# Minibinder mutations against a Treponema flavin reductase domain protein

The target was an FMN-binding flavin reductase domain protein from Treponema.

Target sequence: MAFTENFTEVALEKAYELLSGAKTIMVCTKGAKDGQYNVTPYGWFTTYDYEPVSKMLFVSDPSHQAAANVLRTKEFAVCVPKDEDDPLIAQAGSVSSPDADKFALFSIKGERATKIDAKVIPGMSRAIIEFKLARVVEEGSVKIFMGEAVAAWKKA

Starting binder sequence: GREPPPEEMFEEAAANFRRMFKKTDDPEEKRRSLALFRIFFEEIVKGVRPEHRKKFEEVLEEILKQ

Co-folded model of the target and the binder:
């Protein structure tokens, strides 16, 4: 069953609106091994463009699995939490491991993304946006991952 | 030049930056945060005509005072 049965598709130039008010996002990426998927919470993110499609960036320590995954796959999904106090946010952020499957590790009920190879978490999300990586910027000890929306979903 | 992005997009980003900037007293984290906001600012004003940039530059200067 696709998670999209409970979501409404949003035009890509309007996807940036789905991030409004969010203090935390969950970045979902494909790990290096078959069946390995990762989810990492981030607090440093913003939208930065809307035309022809919405664009956003997030800032990562290069040692995070998510950073390596995005560099390799050139894609990531974002889950916008329904509840900023969802315990899954702290749980997903409690361990940094380069080769863990966090969905398996924490028994997270994930669903396949629609346009990219990632698992997303519809049960905790008010919105899910899928991105292709457009650019990476190095700034001191961190990397800035800049993405362009390829799919956008709002909880019905 | 292109039209500036919606004001709401810039205001949301500035609010997020102020929140993250205030969460730390570590001078190095503050310096990194400012550098990251400058990168964001340059992207959001990219290609915008000079007469439309002034509003965004004023917000940047206000943030830098903090």
């Amino acid at each position: 069953m696709a998670f999209t049965e409970n979501f409404t598709e949003v035009a890509l130039e309007k996807a940036y609106e789905l991030l409004s008010g969010a203090k935390t996002i969950m970045v979902c990426t494909k790990g290096a091994k078959d069946g390995q998927y990762n989810v990492t919470p981030y607090g440093w993110f913003t939208t930065y463009d809307y035309e022809p499609v919405s664009k956003m960036l997030f800032v990562s320590d290069p040692s995070h699995q998510a950073a390596a995954n995005v560099l390799r796959t050139k894609e990531f999904a974002v889950c916008v939490p329904k509840d900023e106090d969802d315990p899954l946010i702290a749980q997903a952020g409690s361990v940094s491991s380069p080769d863990a499957d966090k969905f398996a590790l924490f028994s997270i009920k994930g669903e396949r993304a629609t346009k990219i190879d990632a698992k997303v978490i519809p049960g905790m999300s008010r919105a899910i946006i899928e991105f292709k990586l457009a650019r990476v910027v190095e700034e001191g000890s961190v990397k800035i991952f800049m993405g362009e929306a390829v799919a956008a979903w709002k909880k019905a | 030049g292109r039209e500036p992005p919606p004001e709401e997009m810039f205001e949301e980003a500035a609010a997020n930056f102020r929140r993250m900037f205030k969460k730390t007293d570590d001078p190095e984290e503050k310096r990194r945060s400012l550098a990251l906001f400058r990168i964001f600012f340059e992207e959001i004003v990219k290609g915008v005509r000079p007469e439309h940039r002034k509003k965004f530059e004023e917000v940047l200067e206000e943030i830098l005072k903090q």

All structures and binding effects described here were predicted by computation, and none was measured experimentally.

1. The first variant was M9S/E43M. In the starting binder, M9 on helix 1 lay against target Y16, Y48, D49 and Y50, while E43 on helix 2 touched target Y48 and M146 and formed a salt bridge with target R135. The pair was computed to be unfavorable and was dropped. No reliable pose emerged, but serine was probably too small to cover the aromatic patch under the methionine.

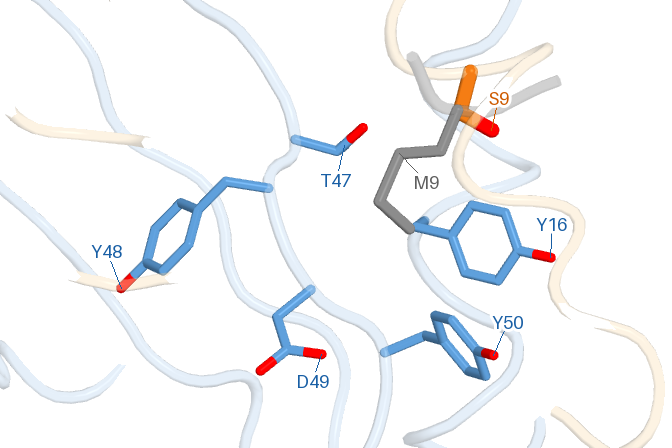
M9S beside target Y16, T47, Y48, D49 and Y50, with the old side chain in gray, the new one in orange and target residues in blue. Dashes in these pictures mark polar contacts in a single prediction; the text counts only contacts that most of the models share.

2. N16V/L36E/E43D shortened the binder's salt-bridging glutamate and replaced N16, which grazed target A22 and F45, and L36, which rested on target V59, E139 and I144. This variant was computed to be unfavorable and was not kept. Its placement was uncertain. One plausible cost was putting a carboxylate at position 36, among hydrophobic side chains and near the acidic target E139.

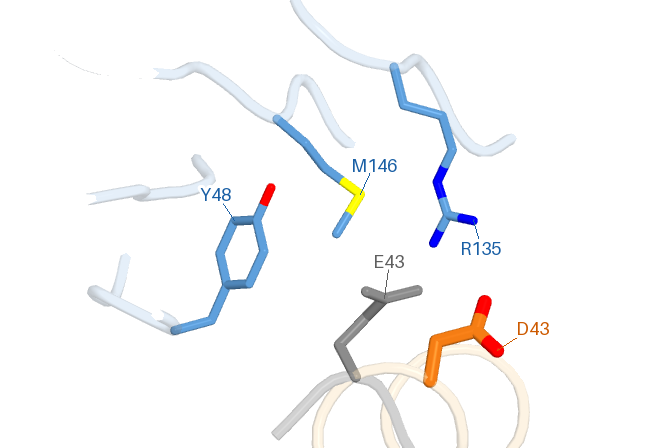
E43D laid onto the parent's pose, with target Y48, R135 and M146.

3. In P6L/E43I, the binder exchanged a proline that touched target Y50 and the glutamate that paired with target R135. The effect was computed to be about neutral, so the parent sequence stayed. Binder L6 still met target Y50, and I43 still met target Y48 and M146 without the salt bridge. Packing may therefore have mattered more than charge at position 43, although P6L could have masked a loss.

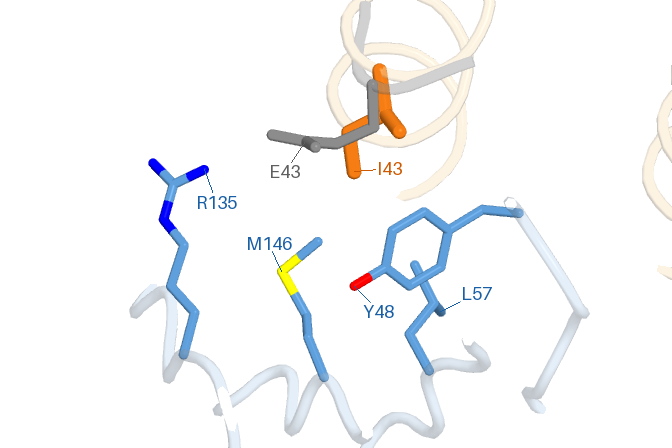
E43I with target Y48, L57, R135 and M146.

4. E12K/F17Y altered helix 1, where binder E12 touched target S20 and hydrogen-bonded to the backbone of target G21, and F17 had no lasting contact. The mutations were computed to be unfavorable and were discarded. With no dependable pose, the cause stayed open, though lysine could not have accepted a hydrogen bond as glutamate can.

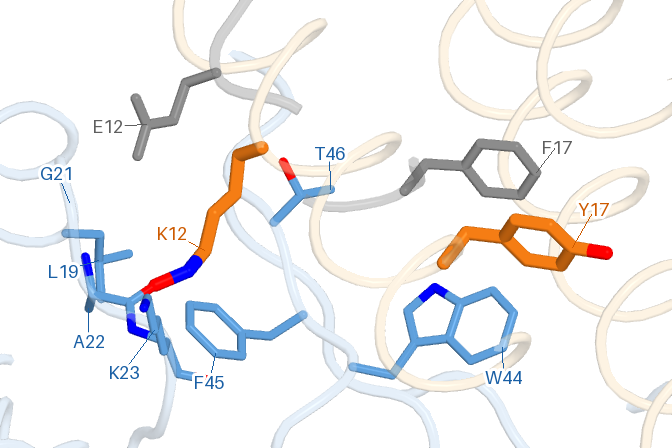
E12K/F17Y with target G21, A22, K23, W44 and F45.

5. A13M/V48I enlarged binder A13, which only brushed target T46, and V48, a loop residue with no consistent target contact. The variant was computed to be favorable and became the parent sequence. M13 reached target Y48, while I48 stayed off the interface. Binder E12, N16 and R19 gained contacts, and F40 lost its packing on target T46 and Y48. The methionine's reach was the likelier cause, although neither mutation was tested alone.

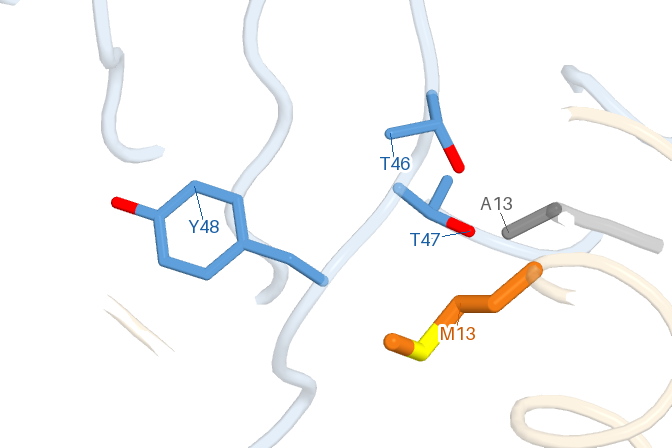
A13M with target T46, T47 and Y48.

6. E3L/L36T replaced binder E3, in marginal contact with target Y50 and E51, and L36, which now sat on target W44 and V59. The result was computed to be unfavorable, leaving the parent unchanged. L3 lay against target E51, and T36 touched target W44 and I144 but not V59. As with L36E, a more polar side chain may have suited this hydrophobic surface poorly.

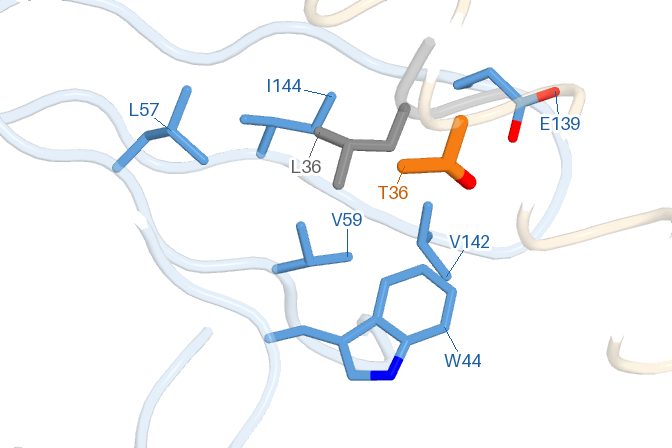
L36T with target W44, V59, E139 and I144.

7. P5I/P6M replaced two prolines at the start of binder helix 1, both lying on target Y50. The pair was computed to be strongly favorable and was carried forward. The pose shifted: both new residues touched target Y50, and I5 also reached target Y16. Binder R2 gained packing on target Y50 and a salt bridge with target E51, while M13 moved from target Y48 to T46. Larger hydrophobic side chains probably covered the tyrosines better, and removing the prolines may have let the backbone adjust.

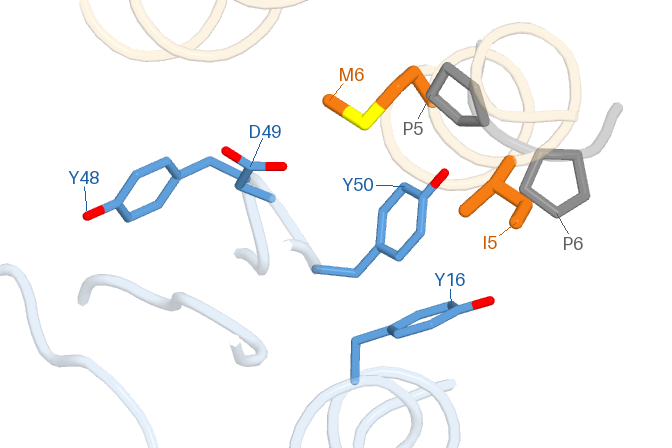
P5I/P6M with target Y16, Y48, D49 and Y50, the earlier binder laid onto the variant's pose.

8. M20I/I39T changed binder M20, which lay over target G43 and W44, and I39, which met target E139 and I144. Together they were computed to be strongly unfavorable and were not retained. The complex could not be modelled with confidence. Isoleucine may have lacked the reach needed at position 20, and threonine offered less hydrophobic surface at 39.

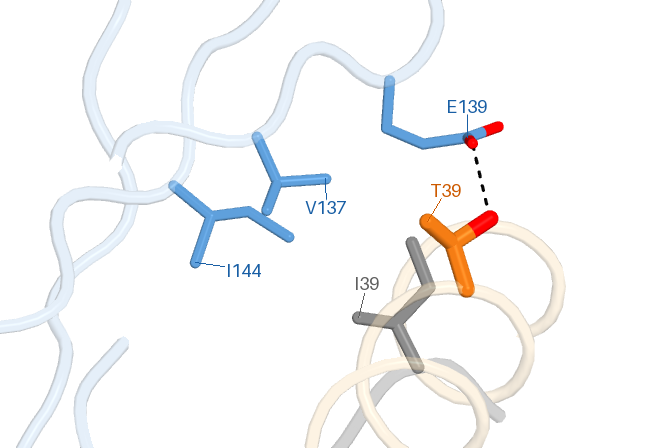
I39T with target V137, E139 and I144.

9. I39T/G47V combined the same threonine mutation with a change at binder G47, which had no stable target contact. This too was computed to be strongly unfavorable, and the parent stood. T39 hydrogen-bonded to target E139 but no longer touched target I144, and V47 met target Y48. The new polar contact apparently did not replace the hydrophobic one, though contacts also changed elsewhere, including loss of the salt bridge from binder R2 to target D49.

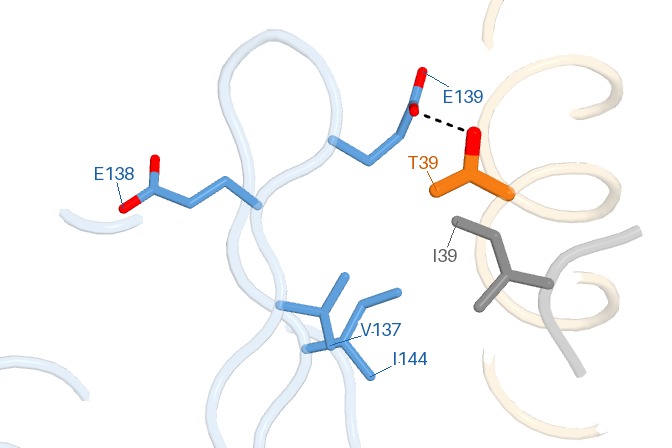
I39T with target V137, E138, E139 and I144.

10. E8K/N16K placed lysines at binder E8, which made no regular contact, and N16, which lightly touched target A22 and F45. The variant was computed to be unfavorable and was set aside. K8 stayed clear of the target, and K16 hydrogen-bonded to the backbone of target F45. Binder E12, R19 and M20 lost packing on target S20, K23 and G43, respectively, so accommodating K16 may have disturbed its neighbors.

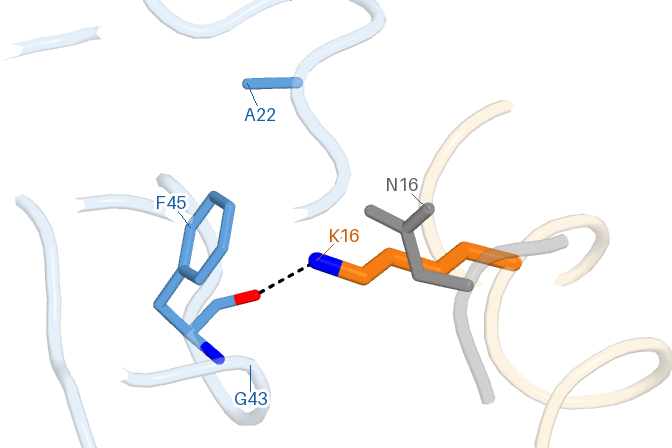
N16K with target A22, G43 and F45.

11. L36Q/E43P altered binder L36, then on target V59, E139 and I144, and E43, which contacted target Y48, R135 and M146. The combination was computed to be strongly unfavorable and was dropped. No trustworthy pose was obtained. Proline likely distorted helix 2, and glutamine again made position 36 polar.

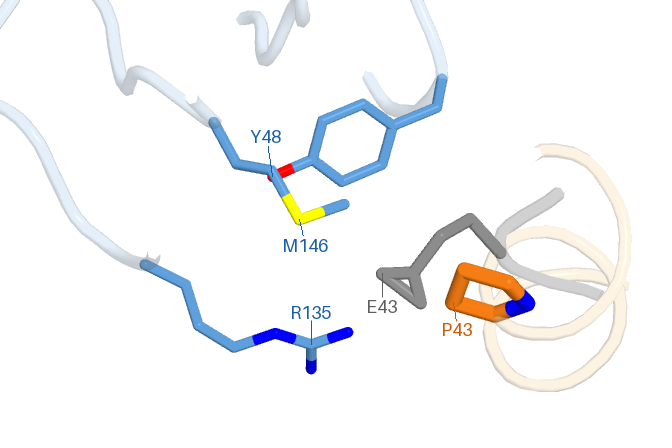
E43P laid onto the parent's pose, with target Y48, R135 and M146.

12. M13Q/R19W/K46D replaced binder M13 on target T46, R19 on target K23, and K46, whose positive charge lay near target R135. The set was computed to be strongly unfavorable and was not adopted. The binder could not be placed reliably. Any relief of charge repulsion was perhaps outweighed by a polar residue at 13 or a bulky ring at 19.

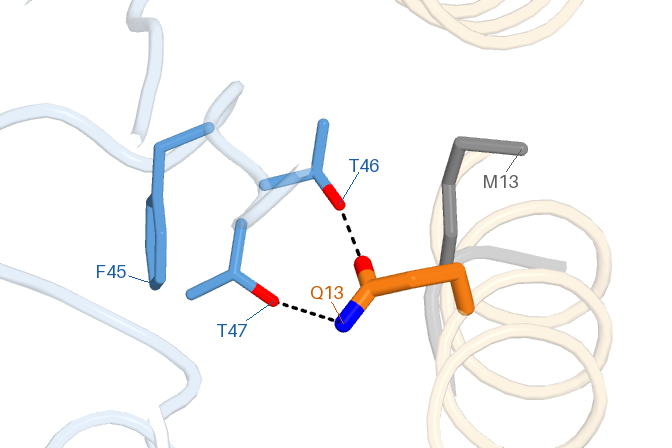
M13Q with target F45, T46 and T47.

13. G1M/M9L/E12F changed binder G1, which skimmed target Y50, M9, which covered target Y16 and T47 through Y50, and E12, which hydrogen-bonded to target S20 and G21. It was computed to be strongly unfavorable, so the parent remained. The pose was unresolved, but phenylalanine could not have kept those hydrogen bonds, and branched leucine may have fitted the methionine's site poorly.

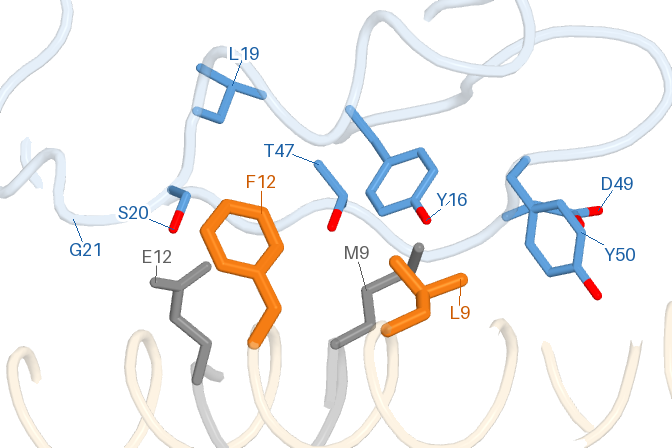
M9L/E12F with target Y16, S20, G21, T47, D49 and Y50.

14. N16M/M20F/F40M involved both binder helices. N16 had scarcely reached target A22 and F45, M20 lay on target G43 and W44, and F40 touched target W44, T46, L57 and V59. The variant was computed to be favorable and became the parent sequence. M16 packed against target W44 and F45, F20 kept the contacts of M20, and M40 retained target W44 and L57. Binder L36 also gained target W44 and V142 while losing V59. Fuller enclosure of the tryptophan was a plausible reason, with no single mutation isolated.

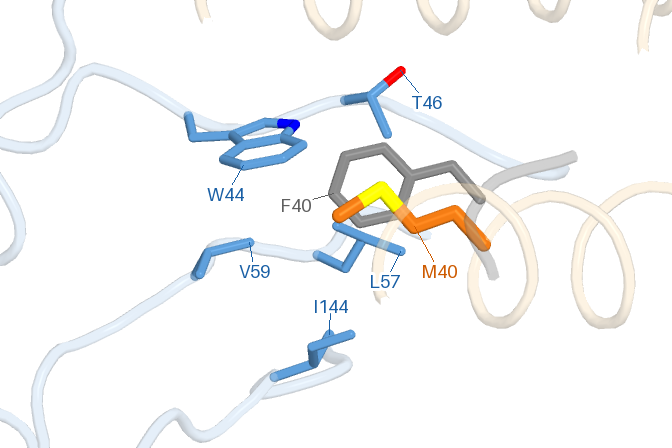
F40M with target W44, T46, L57, V59 and I144.

15. M9I/S33A/I44V changed binder M9, still on target Y16 and T47 through Y50, along with S33 on target W44 and I44 on target Y48. These mutations were computed to be strongly unfavorable and were discarded. A33 and V44 kept their partners, but I9 reached only target Y16 and T47. Losing the stretch from target Y48 to Y50 was the likely cost, consistent with the other variants that shortened position 9.

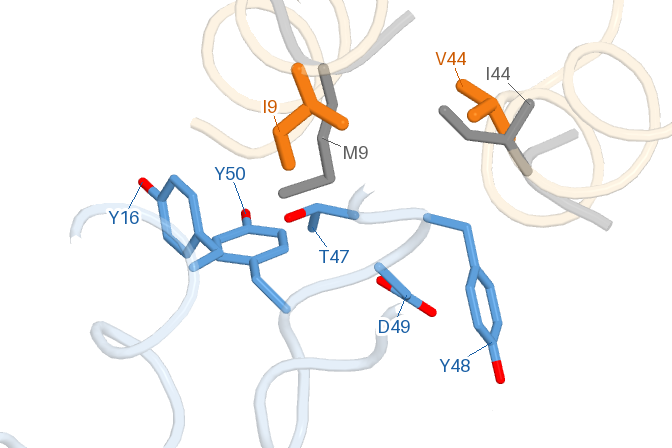
M9I/I44V with target Y16, T47, Y48, D49 and Y50.

16. F20I/I39T replaced binder F20, over target G43 and W44, and I39, against target V137, E139 and I144. The pair was computed to be strongly unfavorable and was not kept. I20 touched only target W44, and T39 hydrogen-bonded to target E139 but left target V137 and I144. Reduced packing at either site could have explained the result.

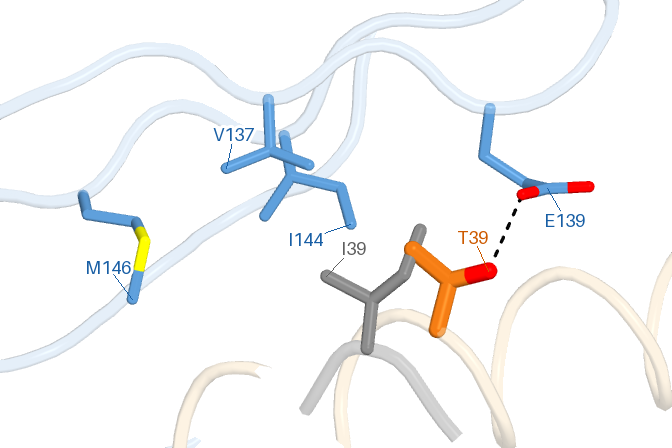
I39T with target V137, E139, I144 and M146.

17. A35Q/M40I changed binder A35, which rested on target E139, and M40, which met target W44 and L57. The outcome was computed to be strongly unfavorable, and the parent was retained. Q35 hardly reached target E139, while I40 kept target L57 and traded target W44 for I144. Glutamine may have been too large for its site, or the β-branched isoleucine may have been unable to reach the tryptophan as phenylalanine and methionine had.

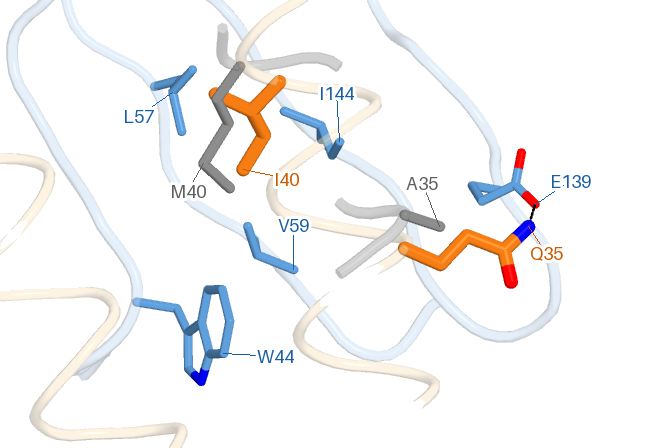
A35Q/M40I with target W44, L57, V59, E139 and I144.

The best design was variant 14, which carried P5I/P6M/A13M/N16M/M20F/F40M/V48I. It was computed to be strongly favorable relative to the start, and its interface was predicted with confidence.

Final binder sequence: GREPIMEEMFEEMAAMFRRFFKKTDDPEEKRRSLALFRIMFEEIVKGIRPEHRKKFEEVLEEILKQ

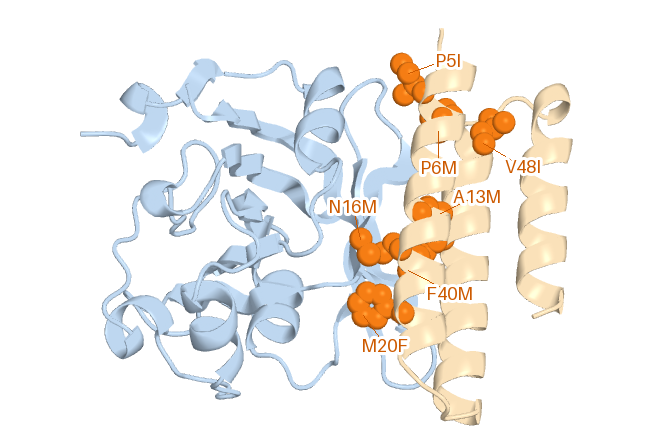
The final complex, with the target in pale blue, the binder in pale orange and side chains that differ from the start as orange spheres.

The predictions favored broad hydrophobic coverage of the target's aromatic residues, although every variant combined mutations, so preferences at single positions remained inferences. Around target Y16 and Y48 through Y50, they favored a long, unbranched methionine at binder position 9, supported by sizeable hydrophobic residues at 5 and 6. Along target G43 through T46, and especially around W44, they favored methionines at binder 13, 16 and 40 and phenylalanine at 20. Near target V137, E139 and I144, the preferred binder residues were leucine at 36, isoleucine at 39 and a small alanine at 35. Glutamate at binder 12 supplied a hydrogen bond to target S20, while position 43 appeared to accept either glutamate or isoleucine against target Y48 and M146.

The predictions disfavored variants that shortened binder M9, put polar residues at 13, 36 or 39, placed isoleucine at 20 or 40, replaced E12 with lysine or phenylalanine, or introduced proline into helix 2. Variants that gained a hydrogen bond at binder 16 or 39 while losing packing were also computed to be unfavorable.